# Tuning a nanobody against CutA

The target is the divalent-cation tolerance protein CutA from an unclassified Candidatus Omnitrophota organism.

Target sequence: MRFVCVFTTAPQLTFARKLAGLLIEKKLAACVTLIPSVESHYFWKGKKEKSREVQLIIKTTQKQFKKIERFFKKNHPYEVPELIGLPVLSASKNYSSWILSVLSDD

Starting nanobody, numbered sequentially rather than by an antibody scheme: EVQLVESGGGLVQAGGSLRLSCAASGSISSAYATGWYRQAPGKQRVVVASIRSDGTPNYSNSVKGRFTISRDNAKNTVYLQMNSLKPEDTAVYYCWLSQGRYGFYWGQGTQVTVSS

All structures and binding effects described here are computed predictions, not laboratory measurements.

## The CDR loops

What does R52K+T56I+R101P do to the starting binder? Its R52 hydrogen-bonds to the backbone of target K73 and K74, its T56 has no steady partner, and its R101 forms salt bridges with target E53 and E82.

Prediction: A large loss, with no reliable bound pose. Proline cannot keep those salt bridges, though any of the substitutions could contribute.

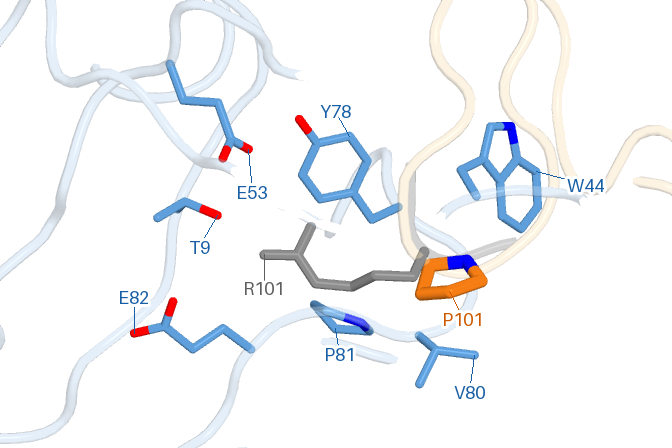
R101P near target E53, V80 and E82, with the old side chain gray, the new one orange and target residues blue. Each close-up shows one of several predicted models, with close polar atoms joined by dashes; the text follows the consensus of the predictions, so the two can differ.

Does S29F matter, given that this CDR1 serine makes no steady contact with CutA?

Prediction: The loss is large, and the binder's placement becomes uncertain. The contacts do not explain why.

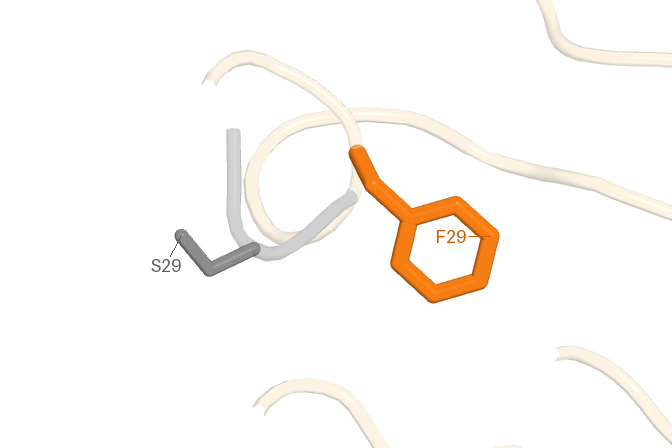
S29F laid onto the earlier design's pose, with no target residue near enough to draw.

How does Y102K fare, replacing a CDR3 tyrosine that rests against target Y42 and W44?

Prediction: Essentially no change, so the starting sequence remains the working design. Lysine forms a salt bridge with target E53, but the framework loses backbone hydrogen bonds to target T14, perhaps cancelling the benefit.

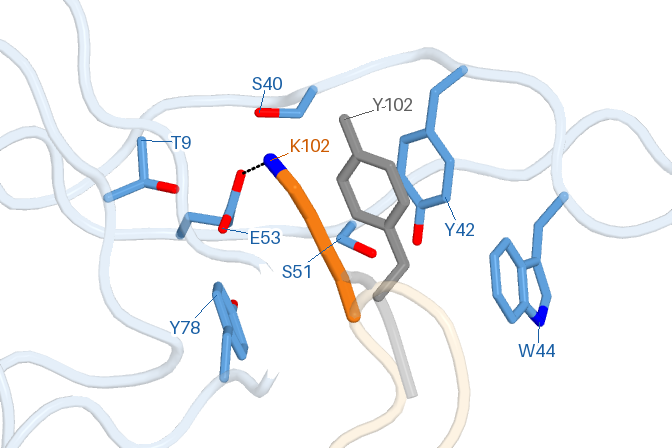
Y102K beside target Y42, W44 and E53.

What follows from S53R+T56I+G103K? Binder S53 and T56 lack steady contacts, and binder G103 only grazes target W44.

Prediction: A gain, making this mutant the working design. Binder R53 forms a salt bridge with target E79, while binder K103 pairs with target E49 and lies against target W44. The isoleucine finds no partner, so matching the target's acidic residues is the likely benefit.

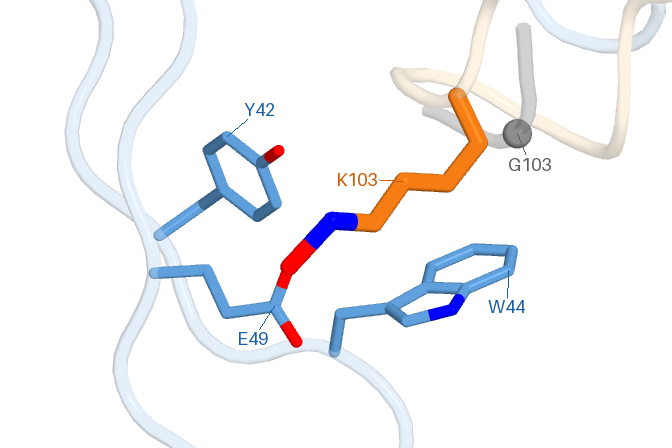
G103K with target Y42, W44 and E49.

## Around target P77 to E82

Can the binder accommodate R52E+N58H+R101H? Its R52 bonds to the backbone of target K73, its N58 skims target K18 and N75, and its R101 touches target V80 and P81 while pairing with E82.

Prediction: This mutant suffers a large loss and has no dependable pose. Placing an acid near target lysines and weakening the charge facing target E82 may both hurt.

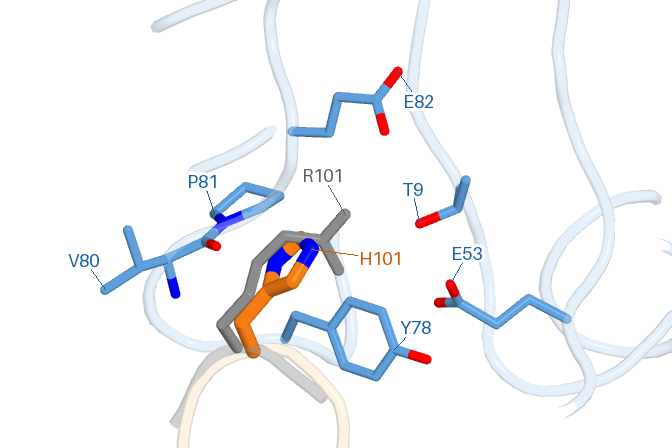
R101H near target V80, P81 and E82.

What about R101P alone, replacing that same arginine beside target V80, P81 and E82?

Prediction: A loss. Of those partners, proline keeps only V80, which suggests that the salt bridge is useful in this working design.

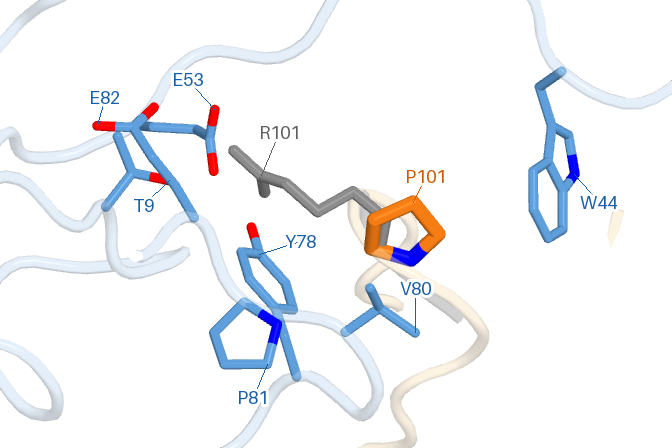
R101P with target W44, V80 and E82.

How does Y32N+R53K+R101K compare? Binder Y32 lies along target P77, Y78 and E79, and the two arginines pair with target E79 and E82 respectively.

Prediction: The result is a loss. Asparagine bonds to the backbone of target P77 but gives up target Y78, and neither lysine keeps its salt bridge. Preserving a charge need not preserve an interaction, perhaps because lysine lacks arginine's reach.

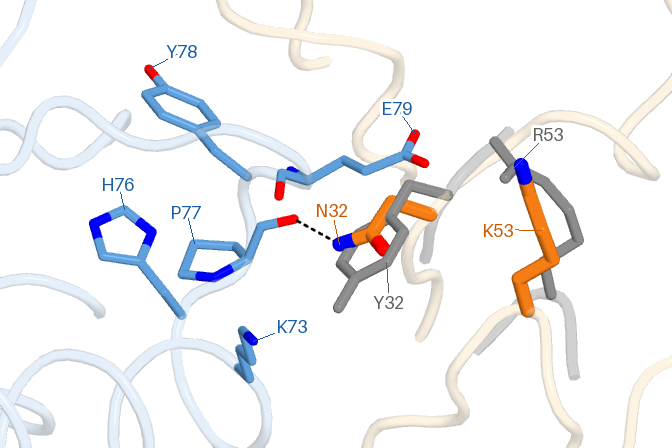
Y32N+R53K beside target P77, Y78 and E79.

## CDR3 and the target strands

What happens with R53H+G100R+Y102G? Binder R53 pairs with target E79, binder G100 shares a backbone hydrogen bond with that glutamate, and binder Y102 leans on target Y42.

Prediction: A large loss, leaving no trustworthy pose. Removing an aromatic ring and a salt bridge while crowding a glycine position could each play a part.

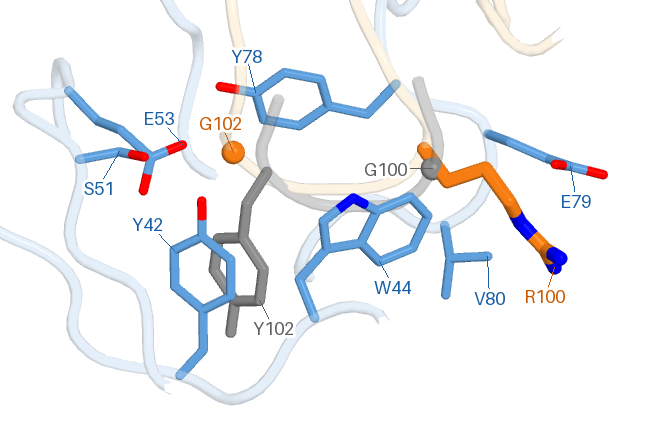
G100R+Y102G near target Y42, E79 and V80.

How does Y102K fare in the current working design, where the tyrosine touches target Y42?

Prediction: A gain, and the substitution is carried forward. Lysine forms a salt bridge with target E53, hydrogen-bonds to target T9 and nestles against target Y42 and Y78, while its backbone bonds to target S51. Binder R101 shifts onto target Y42 and W44. Since Y102K was neutral earlier, its value appears to depend on S53R+T56I+G103K.

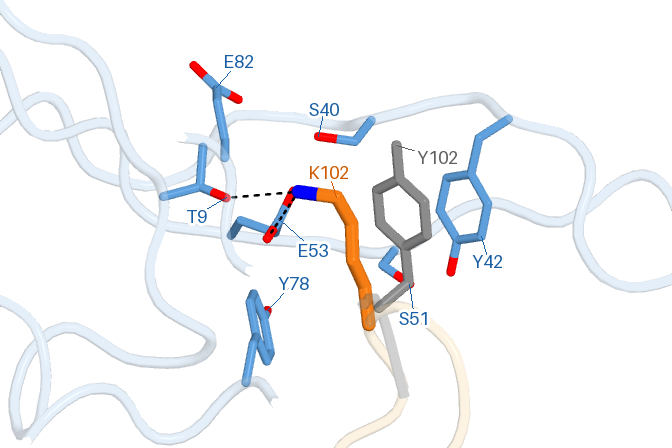
Y102K among target T9, Y42, S51 and E53.

What is the effect of Y32R+G100Y+K102Q? Binder Y32 covers target P77 to E79, binder G100 now just brushes target W44, and binder K102 pairs with target E53.

Prediction: A large loss follows, with no convincing placement. Glutamine cannot form the salt bridge, and the other substitutions may disturb the loops' fit.

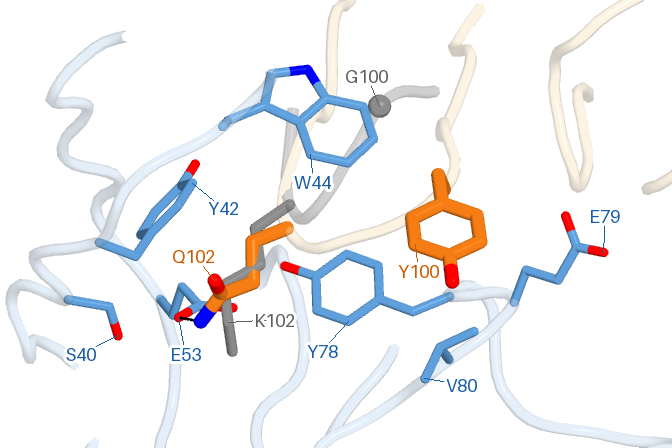
G100Y+K102Q near target Y42, W44 and E53.

And Y32Q+R53H+K102L, which alters the same tyrosine and lysine along with the arginine paired with target E79?

Prediction: A loss. Leucine still meets target Y42 and Y78, and glutamine bonds to the backbone of target E79, but the salt bridges to target E53 and E79 disappear. Nonpolar contact seems a poor replacement for charge here, although no substitution is isolated.

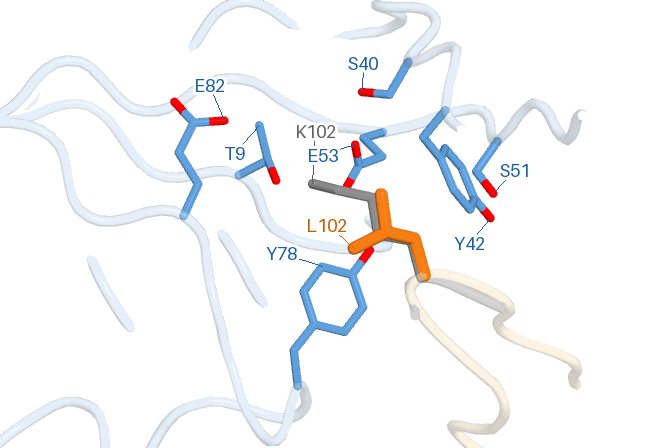
K102L beside target Y42, E53 and Y78.

## The loop flanks and their neighbours

What does S29F+S30D+R52K bring? Neither serine has a steady partner, and the arginine bonds to the backbone of target K73.

Prediction: A gain, and all three substitutions enter the working design. Binder K52 bonds to the backbones of both target K73 and K74, and binder Y37, S98 and W106 pick up contacts with target T14, P77 and Q12 respectively. The new CDR1 residues make no steady contact, so it is unclear why S29F is tolerated now.

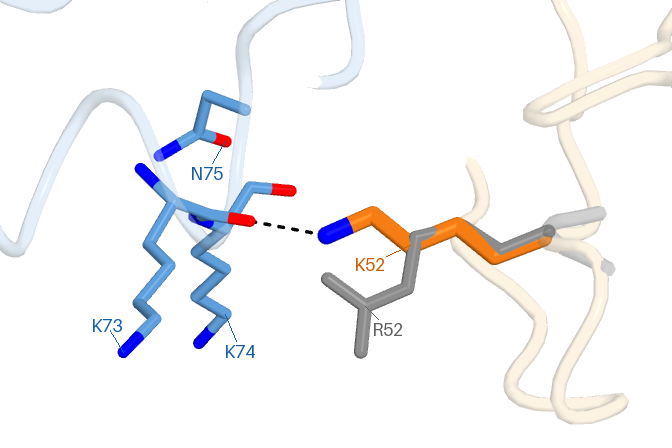
R52K with target K73, K74 and N75.

Does Q99L make a difference, when this CDR3 glutamine has no lasting contact with CutA?

Prediction: It brings a large loss. Leucine finds no partner either, yet binder Y37, S98 and R101 each lose contact with a target side chain or backbone surface. An indirect effect on loop shape is possible.

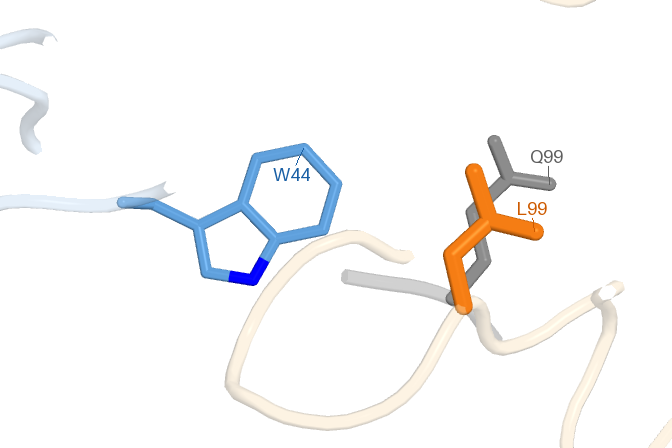
Q99L near target W44.

What if the mutant is Y32S+Q99L+R101P, also replacing the tyrosine along target P77 to E79 and the arginine against target Y42 and W44?

Prediction: A loss, though smaller than with Q99L alone. Leucine now reaches target W44, proline keeps both aromatic partners, and serine bonds to the target backbone. Lost framework contacts with target T14, F15 and K18 may outweigh these.

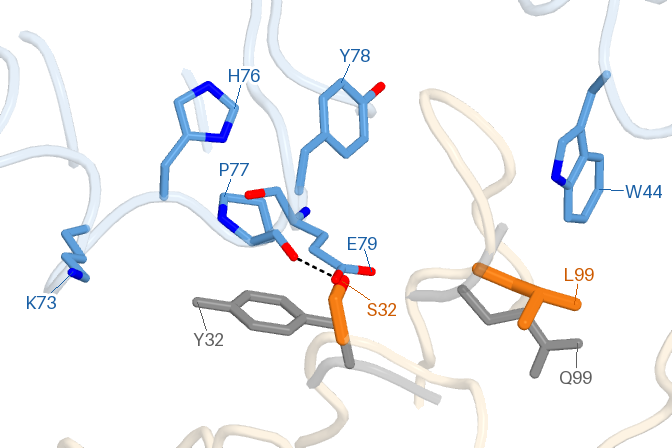
Y32S+Q99L with target W44, P77 and E79.

Where does T34M+S98I+R101P land? Binder T34 has no steady partner, binder S98 bonds to the backbone of target P77, and binder R101 rests on target Y42 and W44.

Prediction: About level, so the working design stays. Methionine makes no steady contact, isoleucine trades the hydrogen bond for packing against target P77 and Y78, and proline retains the aromatic contacts. Proline may cost less now that the arginine has no salt bridge to lose.

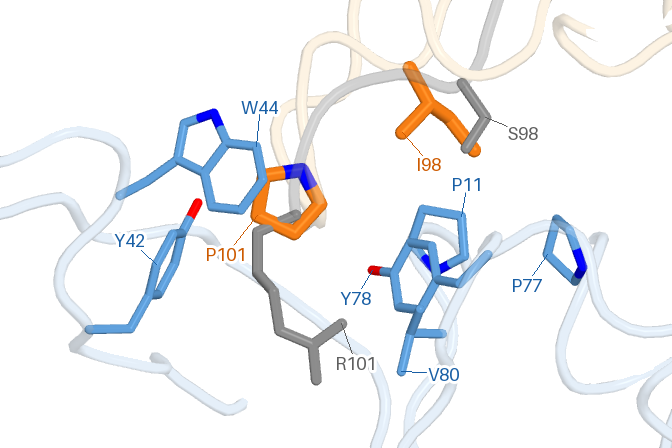
S98I+R101P near target Y42, W44, P77 and Y78.

What does Y32E do on its own, replacing the ring that lies along target P77, Y78 and E79?

Prediction: The loss is large, and no reliable pose emerges. Glutamate probably sacrifices the ring's packing while repelling target E79.

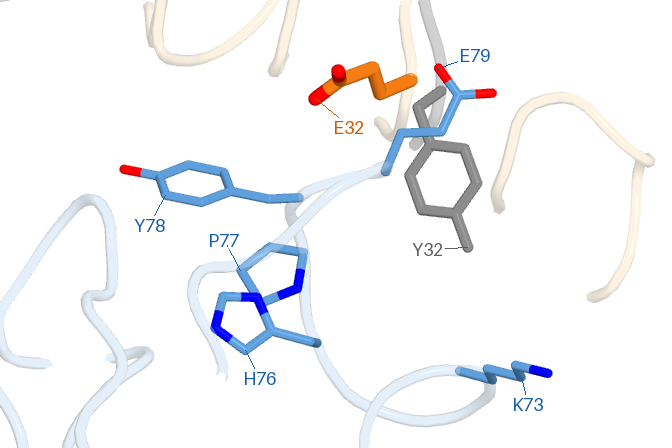
Y32E beside target P77, Y78 and E79.

How about S98H+R101L+F104Y? The serine bonds to target P77, the arginine meets target Y42, W44 and V80, and the phenylalanine sits against target P11, Q12 and F15.

Prediction: A large loss. Histidine and the new tyrosine both bond to the target backbone, and leucine keeps the aromatic partners, so the contacts explain little. Binder Y32 does lose target P77 and Y78, hinting at crowding.

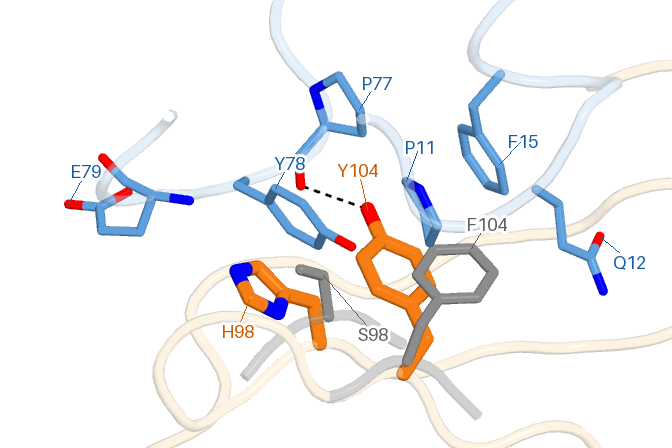
S98H+F104Y among target P11, F15, P77 and Y78.

What comes of Y32S+K52R+K103D? The tyrosine covers target P77 to E79, binder K52 bonds to target K73 and K74, and binder K103 touches target E49 and bonds to the backbone of target K50.

Prediction: This mutant shows a large loss. Serine and arginine find backbone hydrogen bonds, but aspartate puts a negative charge beside target E49, and binder K102 loses its bonds to target T9 and S51. Repulsion and the missing ring are plausible causes.

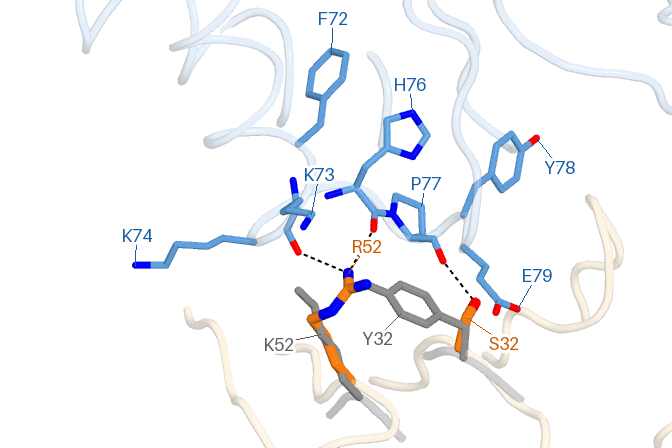
Y32S+K52R near target K73, H76, P77 and E79.

## The whole interface

The best design carries S29F+S30D+R52K+S53R+T56I+Y102K+G103K. It shows a large predicted gain over the start, with moderate confidence in its modelled interface.

Final sequence: EVQLVESGGGLVQAGGSLRLSCAASGSIFDAYATGWYRQAPGKQRVVVASIKRDGIPNYSNSVKGRFTISRDNAKNTVYLQMNSLKPEDTAVYYCWLSQGRKKFYWGQGTQVTVSS

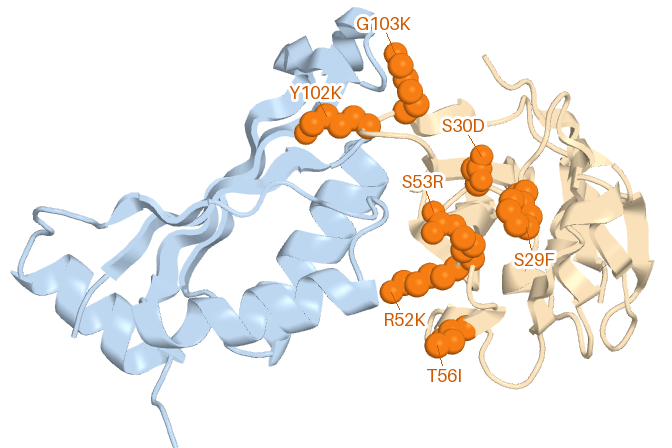
The final complex, with the target pale blue, the binder pale orange and side chains that differ from the start as orange spheres.

The predictions favor positive side chains facing CutA's glutamates: binder R53 at target E79, binder K102 at target E53 and binder K103 near target E49. Only K102 is tested alone, and its benefit depends on its neighbours. They also favor keeping the ring of binder Y32 along target P77 to E79. In the best model, binder Y37, V47, W96 and F104 form a largely nonpolar surface around target F15, while binder K52 and S98 hydrogen-bond to the target backbone. Binder position 101 packs against target Y42 and W44, and may accept more variety once it sits there.

The predictions disfavor an acid at binder position 32 and leucine at 99. Combined substitutions also argue against an acid at 103, bulky replacements for G100, and removing the charges at 53 and 102. Even positions without steady contacts, such as 29 and 99, can sway predicted binding, so each substitution needs judging in the design that will carry it.